The target, a nucleotide-binding universal stress protein of the UspA family from Pectinatus: MDFKNLLVPIDGSDYSLHALQEAISLAEKFDAKVHLIHVKYPNVPAVDSYLLDDVVESMNKYTDAILNNAANKVPEKFKGKKVLEVGTPSDRILDFAENNSIDLIIIAAKGLGLGIGGRIFGSVSQSVIQNAQCAVLVCQKDYNKEK

The starting design, a 94-residue minibinder: SRELLEKRLKAHHKVLKFYHKKVVVEGKDLTDQEQFFVIAVMVSALNLMKALGIDSSVDLKEVEALKQKRLEGKEVDENEVVEKMKGVIEAVDN

Predicted starting complex, target first:
């Protein structure tokens, strides 16, 4: 099995940054490229966005910080594409993977601190797992280091 | 203008009620982006309330700290976010 193009969805959480660290480790072993995707929220509920313009500014700062902080962690040798999309996160992740020859999606499981059956998948990771056409690696954090 | 501030506060209130209902009534989780969005809306709403002279039991500094944690890529407690949403919603309702 030859992994050359790895995709890491980044959402700014410690969980997604842990998944990124795992992807970097794999890139070292396979001499692969690490591609990063962040999907911006598409919607504000039924209100005129100009009434929330300082919130929109905060969101733009947040999304810029997420993607740039993640990209700075990737060694230049393994840097792939850095992509900001707008839309439904799972749809944008799956579309990117299909259109860019992604061999492995490395995605966070989104924490187990809620105590439900030991493990909880977020809605994005659950949809990616169910619908991906390539291999998916689900990363989990050590519970005694959680948050 | 006071009228514009009140209109903006109503918009923030409507957004907070939407996400509060999503979590509390519909039992759905907030995505990390939705969580940050809600926190940013609360900071903005609390500042609007301060400008309008409306009191709130929710401490602006505590919500700003949550916002800063998220900007730094750190996790926050969703239960705390939901409880603060409830507090801001109730302050506007009164």
């Amino acid at each position: 099995m030859d992994f050359k193009n790895l995709l890491v969805p980044i959402d700014g959480s410690d969980y997604s940054l842990h998944a990124l660290q795992e992807a970097i480790s794999l890139a070292e072993k396979f001499d692969a490229k690490v591609h990063l995707i962040h999907v911006k929220y598409p919607n504000v509920p039924a209100v005129d966005s100009y009434l929330l313009d300082d919130v929109v500014e905060s969101m733009n700062k947040y999304t810029d910080a997420i993607l740039n902080n993640a990209a700075n962690k990737v060694p230049e040798k393994f840097k792939g594409k850095k992509v900001l999309e707008v839309g439904t996160p799972s749809d944008r992740i799956l579309d990117f993977a299909e259109n860019n020859s992604i061999d492995l999606i490395i995605i966070a499981a989104k924490g187990l601190g809620l105590g439900i059956g030991g493990r909880i998948f977020g809605s994005v990771s659950q949809s990616v797992i169910q619908n991906a056409q390539c291999a998916v690696l689900v990363c989990q954090k050590d519970y005694n280091k959680e948050k | 203008s006071r009228e514009l501030l009140e209109k903006r506060l109503k918009a923030h209130h409507k957004v907070l009620k939407f996400y509060h209902k999503k979590v509390v009534v519909e039992g759905k989780d907030l995505t990390d982006q939705e969580q940050f969005f809600v926190i940013a809306v609360m900071v903005s709403a609390l500042n609007l309330m301060k400008a309008l002279g409306i009191d709130s039991s929710v401490d602006l500094k505590e919500v700003e700290a949550l916002k800063q944690k998220r900007l730094e890529g750190k996790e926050v407690d969703e239960n705390e976010v939901v409880e603060k949403m409830k507090g801001v919603i109730e302050a506007v309702d009164n």

The site runs from a target strand (His38 to Lys40), through a largely hydrophobic stretch (Val44 to Leu52), to a helical face bearing Val55, Ser58, Met59 and Tyr62. The binder's first helix lies along the hydrophobic stretch, its second meets the strand and the helical face, and its third reaches Ser58 and Tyr62. Each step alters the template, meaning the best design so far. All structures and outcomes here are computed predictions, untested by experiment.

## Step 1: F36M and F37V

Predicted affinity after F36M and F37V is about unchanged. On the binder's second helix, Met36 keeps the phenylalanine's packing against target Met59 and Tyr62 but loses Ser58. The smaller Val37 holds target Met59 while giving up Val44 and Val55. Two aromatic rings seem unnecessary when this hydrophobic pair stands in, but nothing is gained and the template stays.

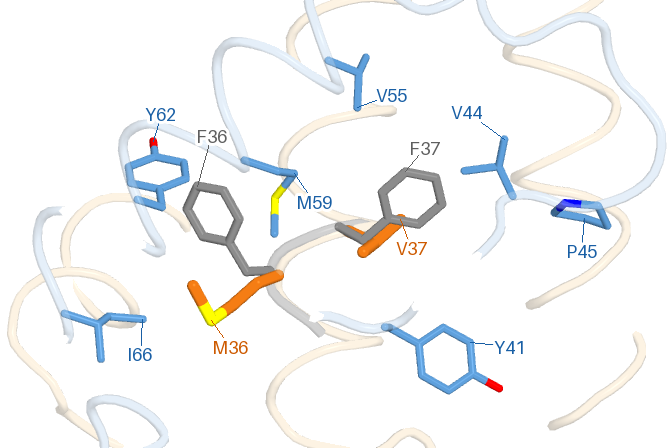
F36M and F37V near target Val55, Met59 and Tyr62, with old side chains gray, new ones orange and target residues blue. Only one of the repeated predictions is pictured each time, with dashes for its possible hydrogen bonds; the description keeps to bonds found in a majority of the models.

## Step 2: E75D

Predicted affinity for the E75D variant stays about the same. Glu75, in a binder loop, only grazes target Asp14 and Tyr15. The shorter aspartate places its negative charge near Asp14, apparently at little cost, perhaps because water screens charges at the rim. The substitution is not kept.

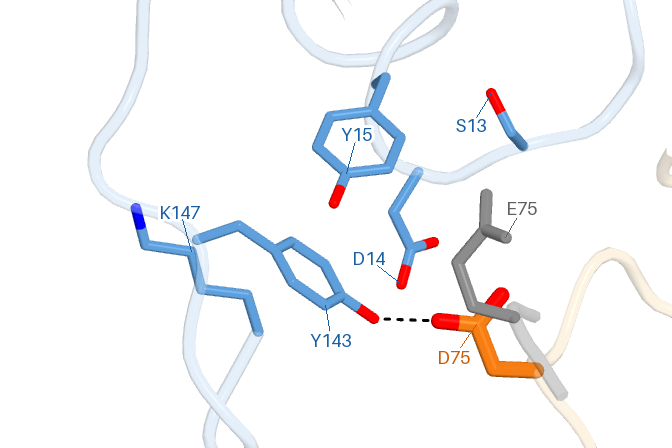
E75D beside target Asp14 and Tyr15.

## Step 3: Q33E

Against the template, Q33E has similar computed affinity. Gln33, on the binder's second helix, packs against target His38, Lys40 and Tyr41 and hydrogen-bonds to the backbone of Val39 and Tyr41. Glutamate loses the Val39 bond, forms one with His38 and adds packing against Met59 and Tyr62. The trade looks even, and Gln33 stays.

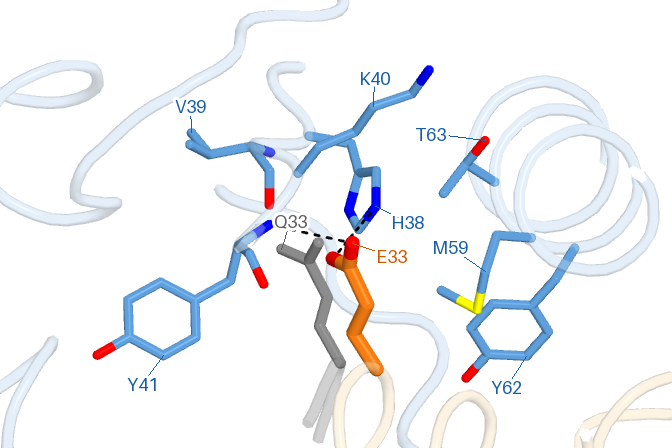
Q33E among target His38, Val39, Lys40 and Tyr41.

## Step 4: K14E

Under K14E, the modelled interface becomes neither clearly stronger nor weaker. Lys14, on the binder's first helix, hydrogen-bonds to the backbone of target Ala46 and rests on Val47. Glutamate merely brushes Val47, and binder Arg8 loses its salt bridge to target Asp53. These contacts seem to matter little in this pose. The template is unchanged.

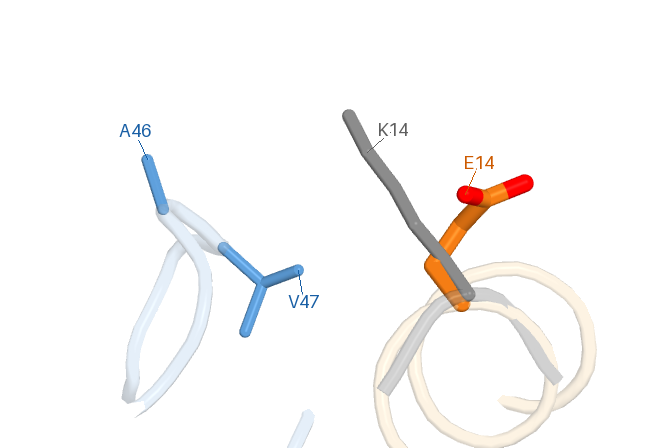
K14E next to target Ala46 and Val47.

## Step 5: F37K and V41T

What F37K and V41T do together is boost predicted binding. On the binder's second helix, Phe37 lay against target Val44, Val55 and Met59. Lys37 instead forms a salt bridge with Asp48 and packs against Leu51 and Met59, while binder Thr41 nearly lets go of target Val55. The pose shifts: binder Lys14 and Val15 settle on target Tyr50, binder Arg8 moves from target Leu51 to Leu52, and binder Lys7 loses Tyr50 and Leu51.

Lysine plausibly suits this spot because its hydrocarbon stem can pack while its tip pairs with an acid, though neither substitution can be credited alone. Both enter the template.

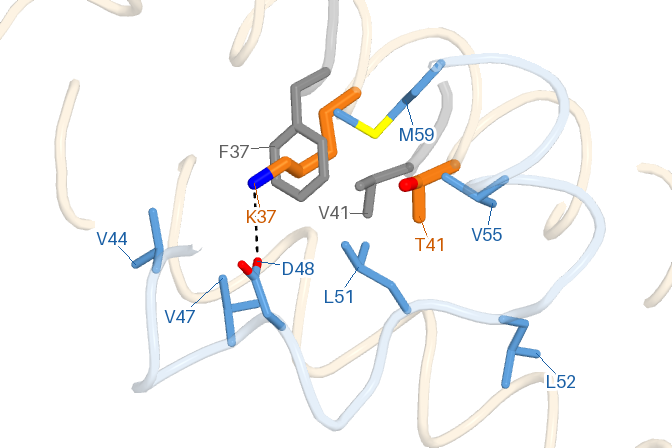
F37K and V41T with target Asp48, Leu51, Val55 and Met59.

## Step 6: Q33P and G73S

Relative to the template, Q33P with G73S greatly weakens the predicted association. Binder Gln33 had bonded to the backbone of target Val39 and Tyr41, and binder Gly73 had skimmed target Gly12 to Asp14. The variant cannot be placed reliably, so its contacts are unknown. Proline cannot make those bonds and may disturb the second helix, while serine may restrict a loop shape open to glycine. Both are dropped.

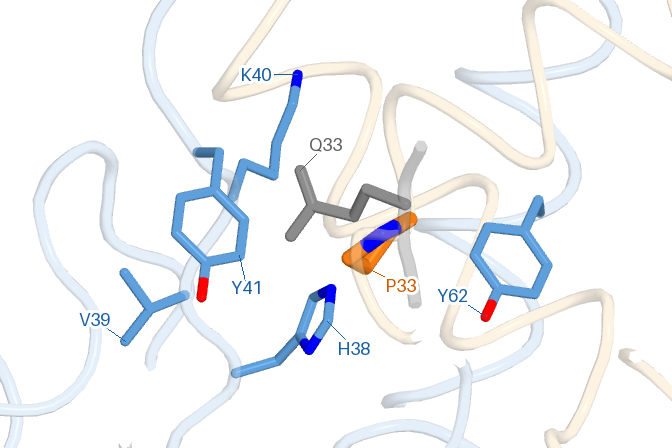
Q33P, laid onto the earlier design's pose, near target Val39, Lys40 and Tyr41.

## Step 7: F36L

Predicted affinity after F36L is sharply reduced. Binder Leu36 still meets target Met59 and Tyr62 but loses Ser58. The pose shifts, separating binder Val15 from target Tyr50, binder Tyr19 from target Val47, and binder Ser44 from target Asp54. Methionine also lost Ser58 in step 1 without harm, so that contact alone is an unlikely explanation. Branched leucine may fit less well than a flat ring or flexible chain, or this template may be less forgiving. Phe36 stays.

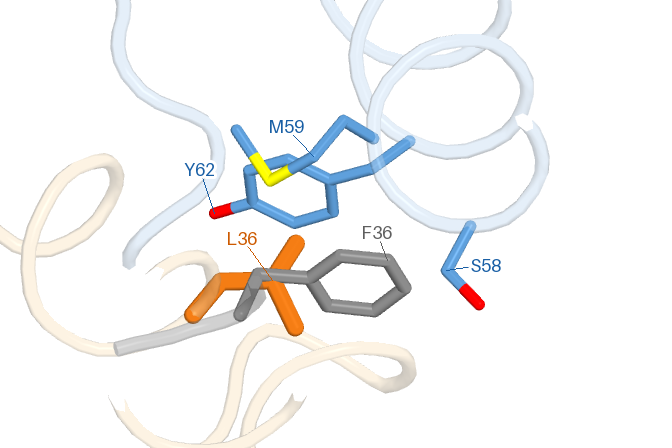
F36L against target Ser58, Met59 and Tyr62.

## Step 8: R8K and A40L

Predicted affinity for the variant with R8K and A40L goes down. On the binder's first helix, Lys8 exchanges arginine's packing against target Leu52 for Leu51 and a salt bridge with Asp53. On the second, Ala40 hardly reached target Val55 and Ser58, whereas leucine presses on Ser58 and Met59. The binder shifts, taking its Lys14 and Val15 off target Tyr50. Added bulk may be responsible, but the two effects are not separated. Neither substitution is kept.

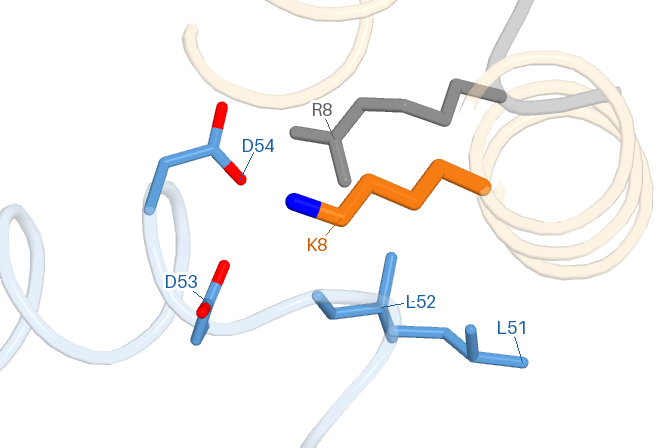
R8K near target Leu51, Leu52, Asp53 and Asp54.

## Step 9: R8V and F36A

Against the template, R8V with F36A has far lower computed affinity. No dependable pose emerges. Binder Arg8 had rested on target Leu52, and binder Phe36 on target Ser58, Met59 and Tyr62. Alanine cannot fill the ring's space, which fits the sensitivity seen in step 7, but valine is also short and a poorer helix former than arginine. The template stands.

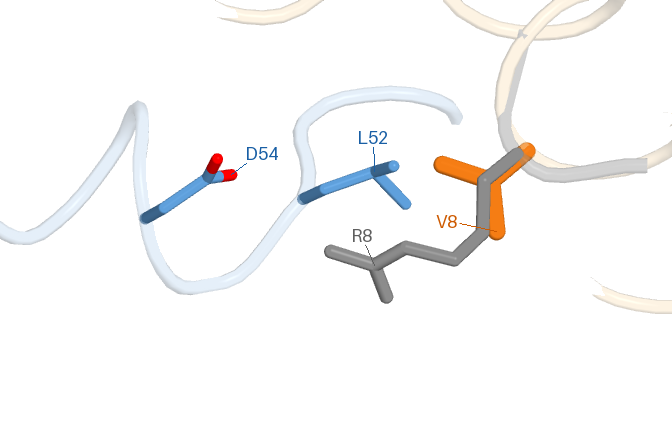
R8V, laid onto the earlier design's pose, beside target Leu52 and Asp54.

## Step 10: R70K

Under R70K, the interface is expected to be about as strong as before. Arg70, on the binder's third helix, both packs against and hydrogen-bonds to target Tyr62. Lysine retains only the packing, suggesting that the bond adds little. Arg70 remains.

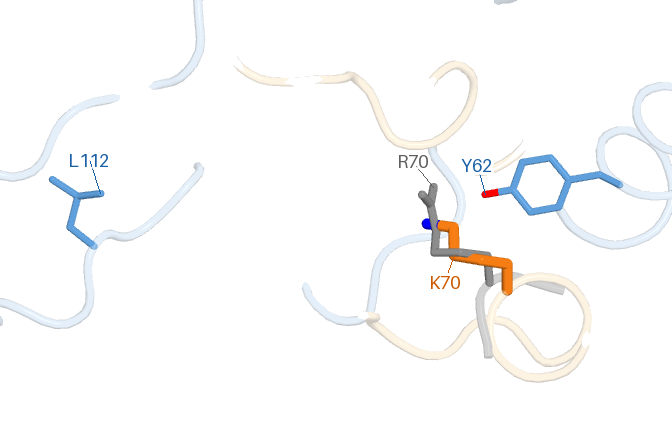
R70K with target Tyr62 and Leu112.

## Step 11: G73Y

The effect of G73Y is to boost predicted binding. Glycine in this binder loop scarcely reached target Gly12, Ser13 and Asp14. Tyrosine packs against Gly12, Ser13, Leu17, Ile66 and Asn69 and hydrogen-bonds to the backbone of Ile66 and Ala70, while its own backbone bonds to that of Asp14. The ring seems to fill unused space, with its hydroxyl as an anchor. Elsewhere, binder Asp32 is no longer close to target Asp11, and binder Arg70 stops packing against target Tyr62. G73Y joins the template.

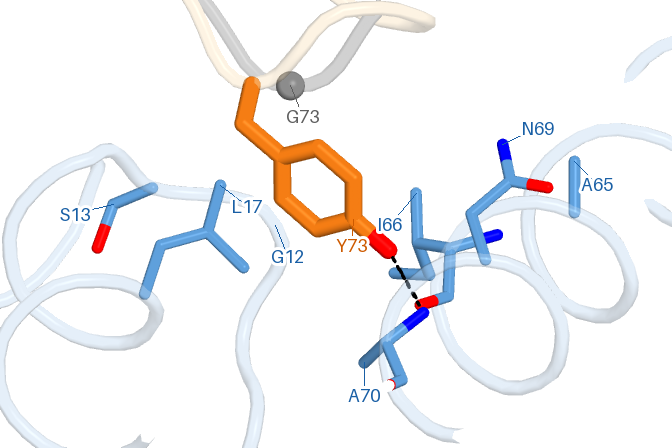
G73Y among target Gly12, Ser13, Leu17, Ile66 and Asn69.

## Step 12: A40Q

Relative to the template, A40Q weakens the modelled association. Where binder Ala40 made only glancing contact, glutamine packs against target Val55 and Ser58 and hydrogen-bonds to Ser58. The pose shifts, however: the first helix gains contact with target Leu51, while its Lys14 and Val15 leave target Tyr50. This echoes step 8 and suggests that a large residue at position 40 displaces the binder, costing more than its local contacts repay. Ala40 stays.

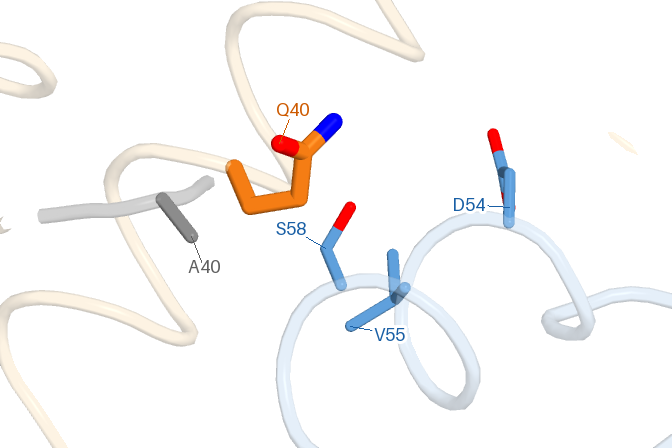
A40Q facing target Asp54, Val55 and Ser58.

## Step 13: D32P

Predicted affinity after D32P is improved. Asp32, at the start of the binder's second helix, touched target Leu112. Proline lies against Gly12 and Ser13 instead, and binder Tyr73 gains target Ile10. Proline is often comfortable in a helix's first turn, and it removes an acid from the neighborhood of target Asp11, so both features may help. The gain comes despite lost hydrogen bonds from binder Lys67 to target Ser58 and binder Arg70 to target Tyr62. D32P is carried forward.

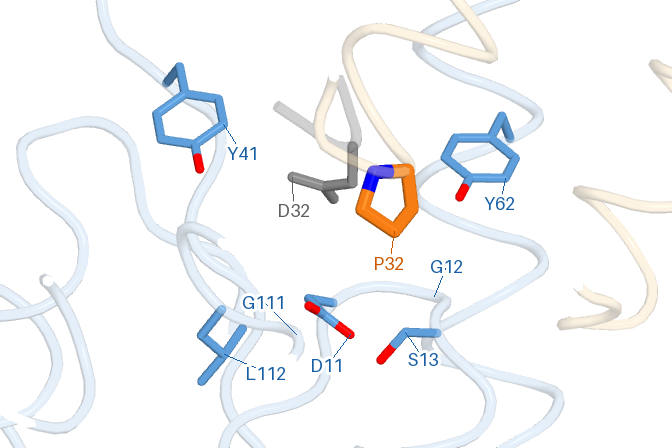
D32P near target Asp11, Gly12, Ser13 and Leu112.

## Step 14: A11V

Predicted affinity for the A11V variant falls steeply. Ala11, on the binder's first helix, sits against target Tyr50 and Leu52, whereas valine meets Leu51 and Leu52. Binder Lys14 and Val15 also lose Tyr50, and binder Phe18 loses target Ala46. The branched side chain probably keeps the helix from seating closely. The template keeps Ala11.

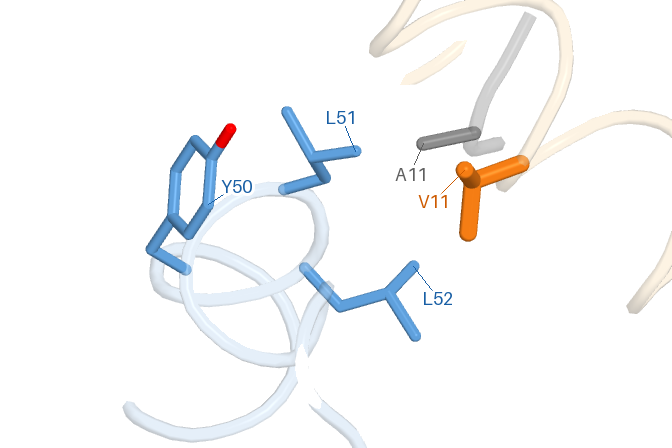
A11V against target Tyr50, Leu51 and Leu52.

## Step 15: V15P and K37N

Against the template, V15P with K37N has lower computed affinity. Binder Val15 touched target Val47, Tyr50 and Leu51, of which proline retains only Val47. Binder Asn37 keeps target Met59 but loses Leu51 and the Asp48 salt bridge. First-helix contacts rearrange too, with binder Arg8 losing target Leu52 and a salt bridge to Asp54. A mid-helix proline, the missing charge or both could be responsible. Neither substitution is retained.

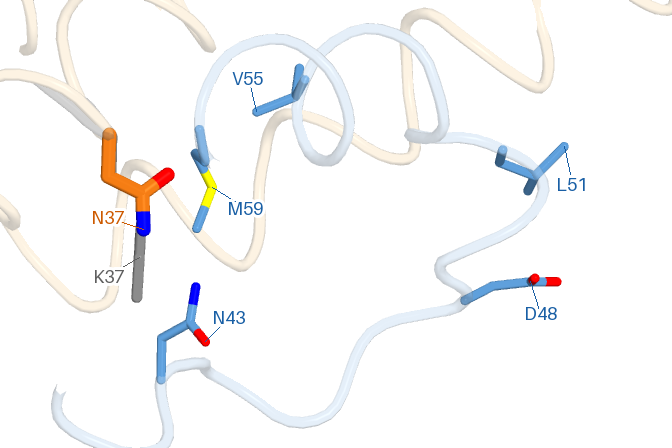
K37N with target Asp48, Leu51 and Met59.

## Step 16: D29H

Under D29H, the modelled interface holds roughly the same strength. In a binder loop, Asp29 just skirts target Leu114 and Gly115, and histidine is equally marginal against Ile116. Neither seems engaged enough to matter, and the template is unchanged.

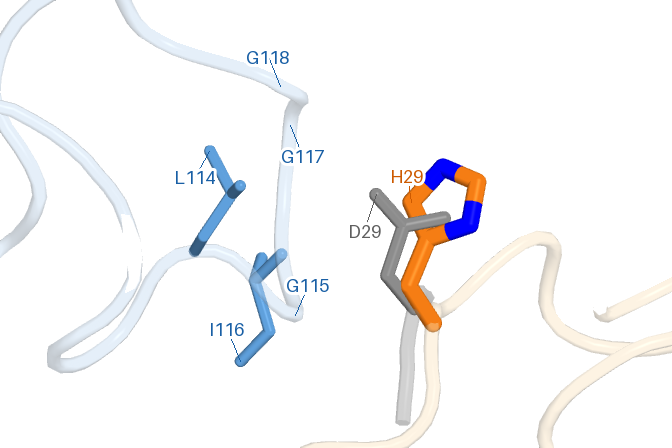
D29H beside target Leu114, Gly115 and Ile116.

## Step 17: L71W

What L71W does is reduce predicted binding. Leu71, on the binder's third helix, rests on target Tyr62, and tryptophan extends that contact to Lys61 and Ala65. Yet binder Arg8, Ala11 and Phe18 lose target Asp54, Leu52 and Ala46, respectively. The larger ring may gain its local packing at the first helix's expense. Leu71 stays.

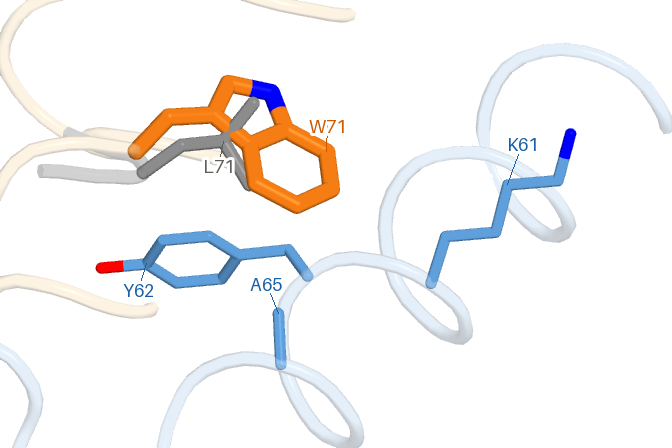
L71W against target Lys61, Tyr62 and Ala65.

## Step 18: P32A and Y73Q

Relative to the template, P32A with Y73Q greatly weakens the predicted association. Binder Ala32 touches target Leu112 in place of Gly12 and Ser13. Binder Gln73 keeps only target Ile66 and Asn69, losing tyrosine's hydrogen bonds and its packing against Ile10, Gly12, Ser13 and Leu17. The first helix sheds contacts too, and the return of the hydrogen bonds lost in step 13 does not compensate. Releasing the target's Gly12 loop is a likely cause, though each substitution's share is unknown. Both are discarded.

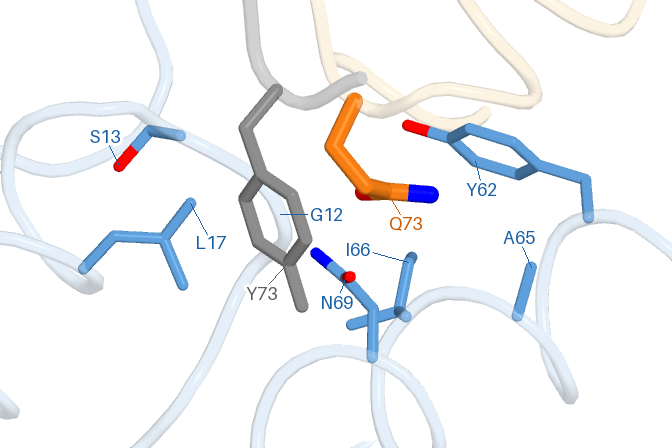
Y73Q among target Gly12, Leu17, Ile66 and Asn69.

## The resulting design

The best design carries D32P, F37K, V41T and G73Y. It is predicted to bind far better than the start, with a confidently modelled interface.

Its sequence: SRELLEKRLKAHHKVLKFYHKKVVVEGKDLTPQEQFKVIATMVSALNLMKALGIDSSVDLKEVEALKQKRLEYKEVDENEVVEKMKGVIEAVDN

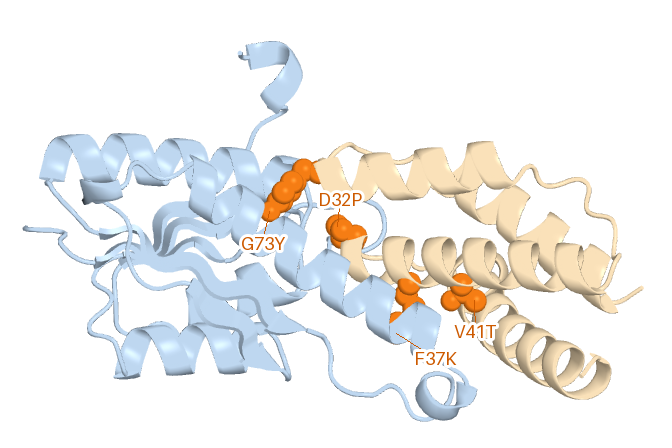
The whole final complex, with the target pale blue, the binder pale orange and side chains that differ from the start as orange spheres.

## What this target wants

The predictions favor a binder that holds three neighboring areas at once. At the target's Gly12 loop, they favor proline at binder position 32 and tyrosine at 73, which spans across to target Ile66 and Asn69.

On the target's Met59 and Tyr62 face, they favor phenylalanine at binder position 36 and leucine at 71. Methionine at 36 is tolerated in the starting design alongside Val37. Binder position 37 does best as lysine, reaching target Asp48, though that gain is seen only together with binder Thr41.

Along target Val44 to Asp54, they favor a closely seated first helix, with small Ala11, hydrophobic Val15, Phe18 and Tyr19, and the long side chains of Arg8 and Lys14. Once established, packing against target Tyr50 is lost in many of the poorer variants.

The predictions disfavor extra bulk at binder positions 11, 40 and 71, and leucine at 36. Proline at 15 or 33 and alanine at 36 are suspect, though tested only in pairs. Added local contact tends not to pay when it unseats the first helix.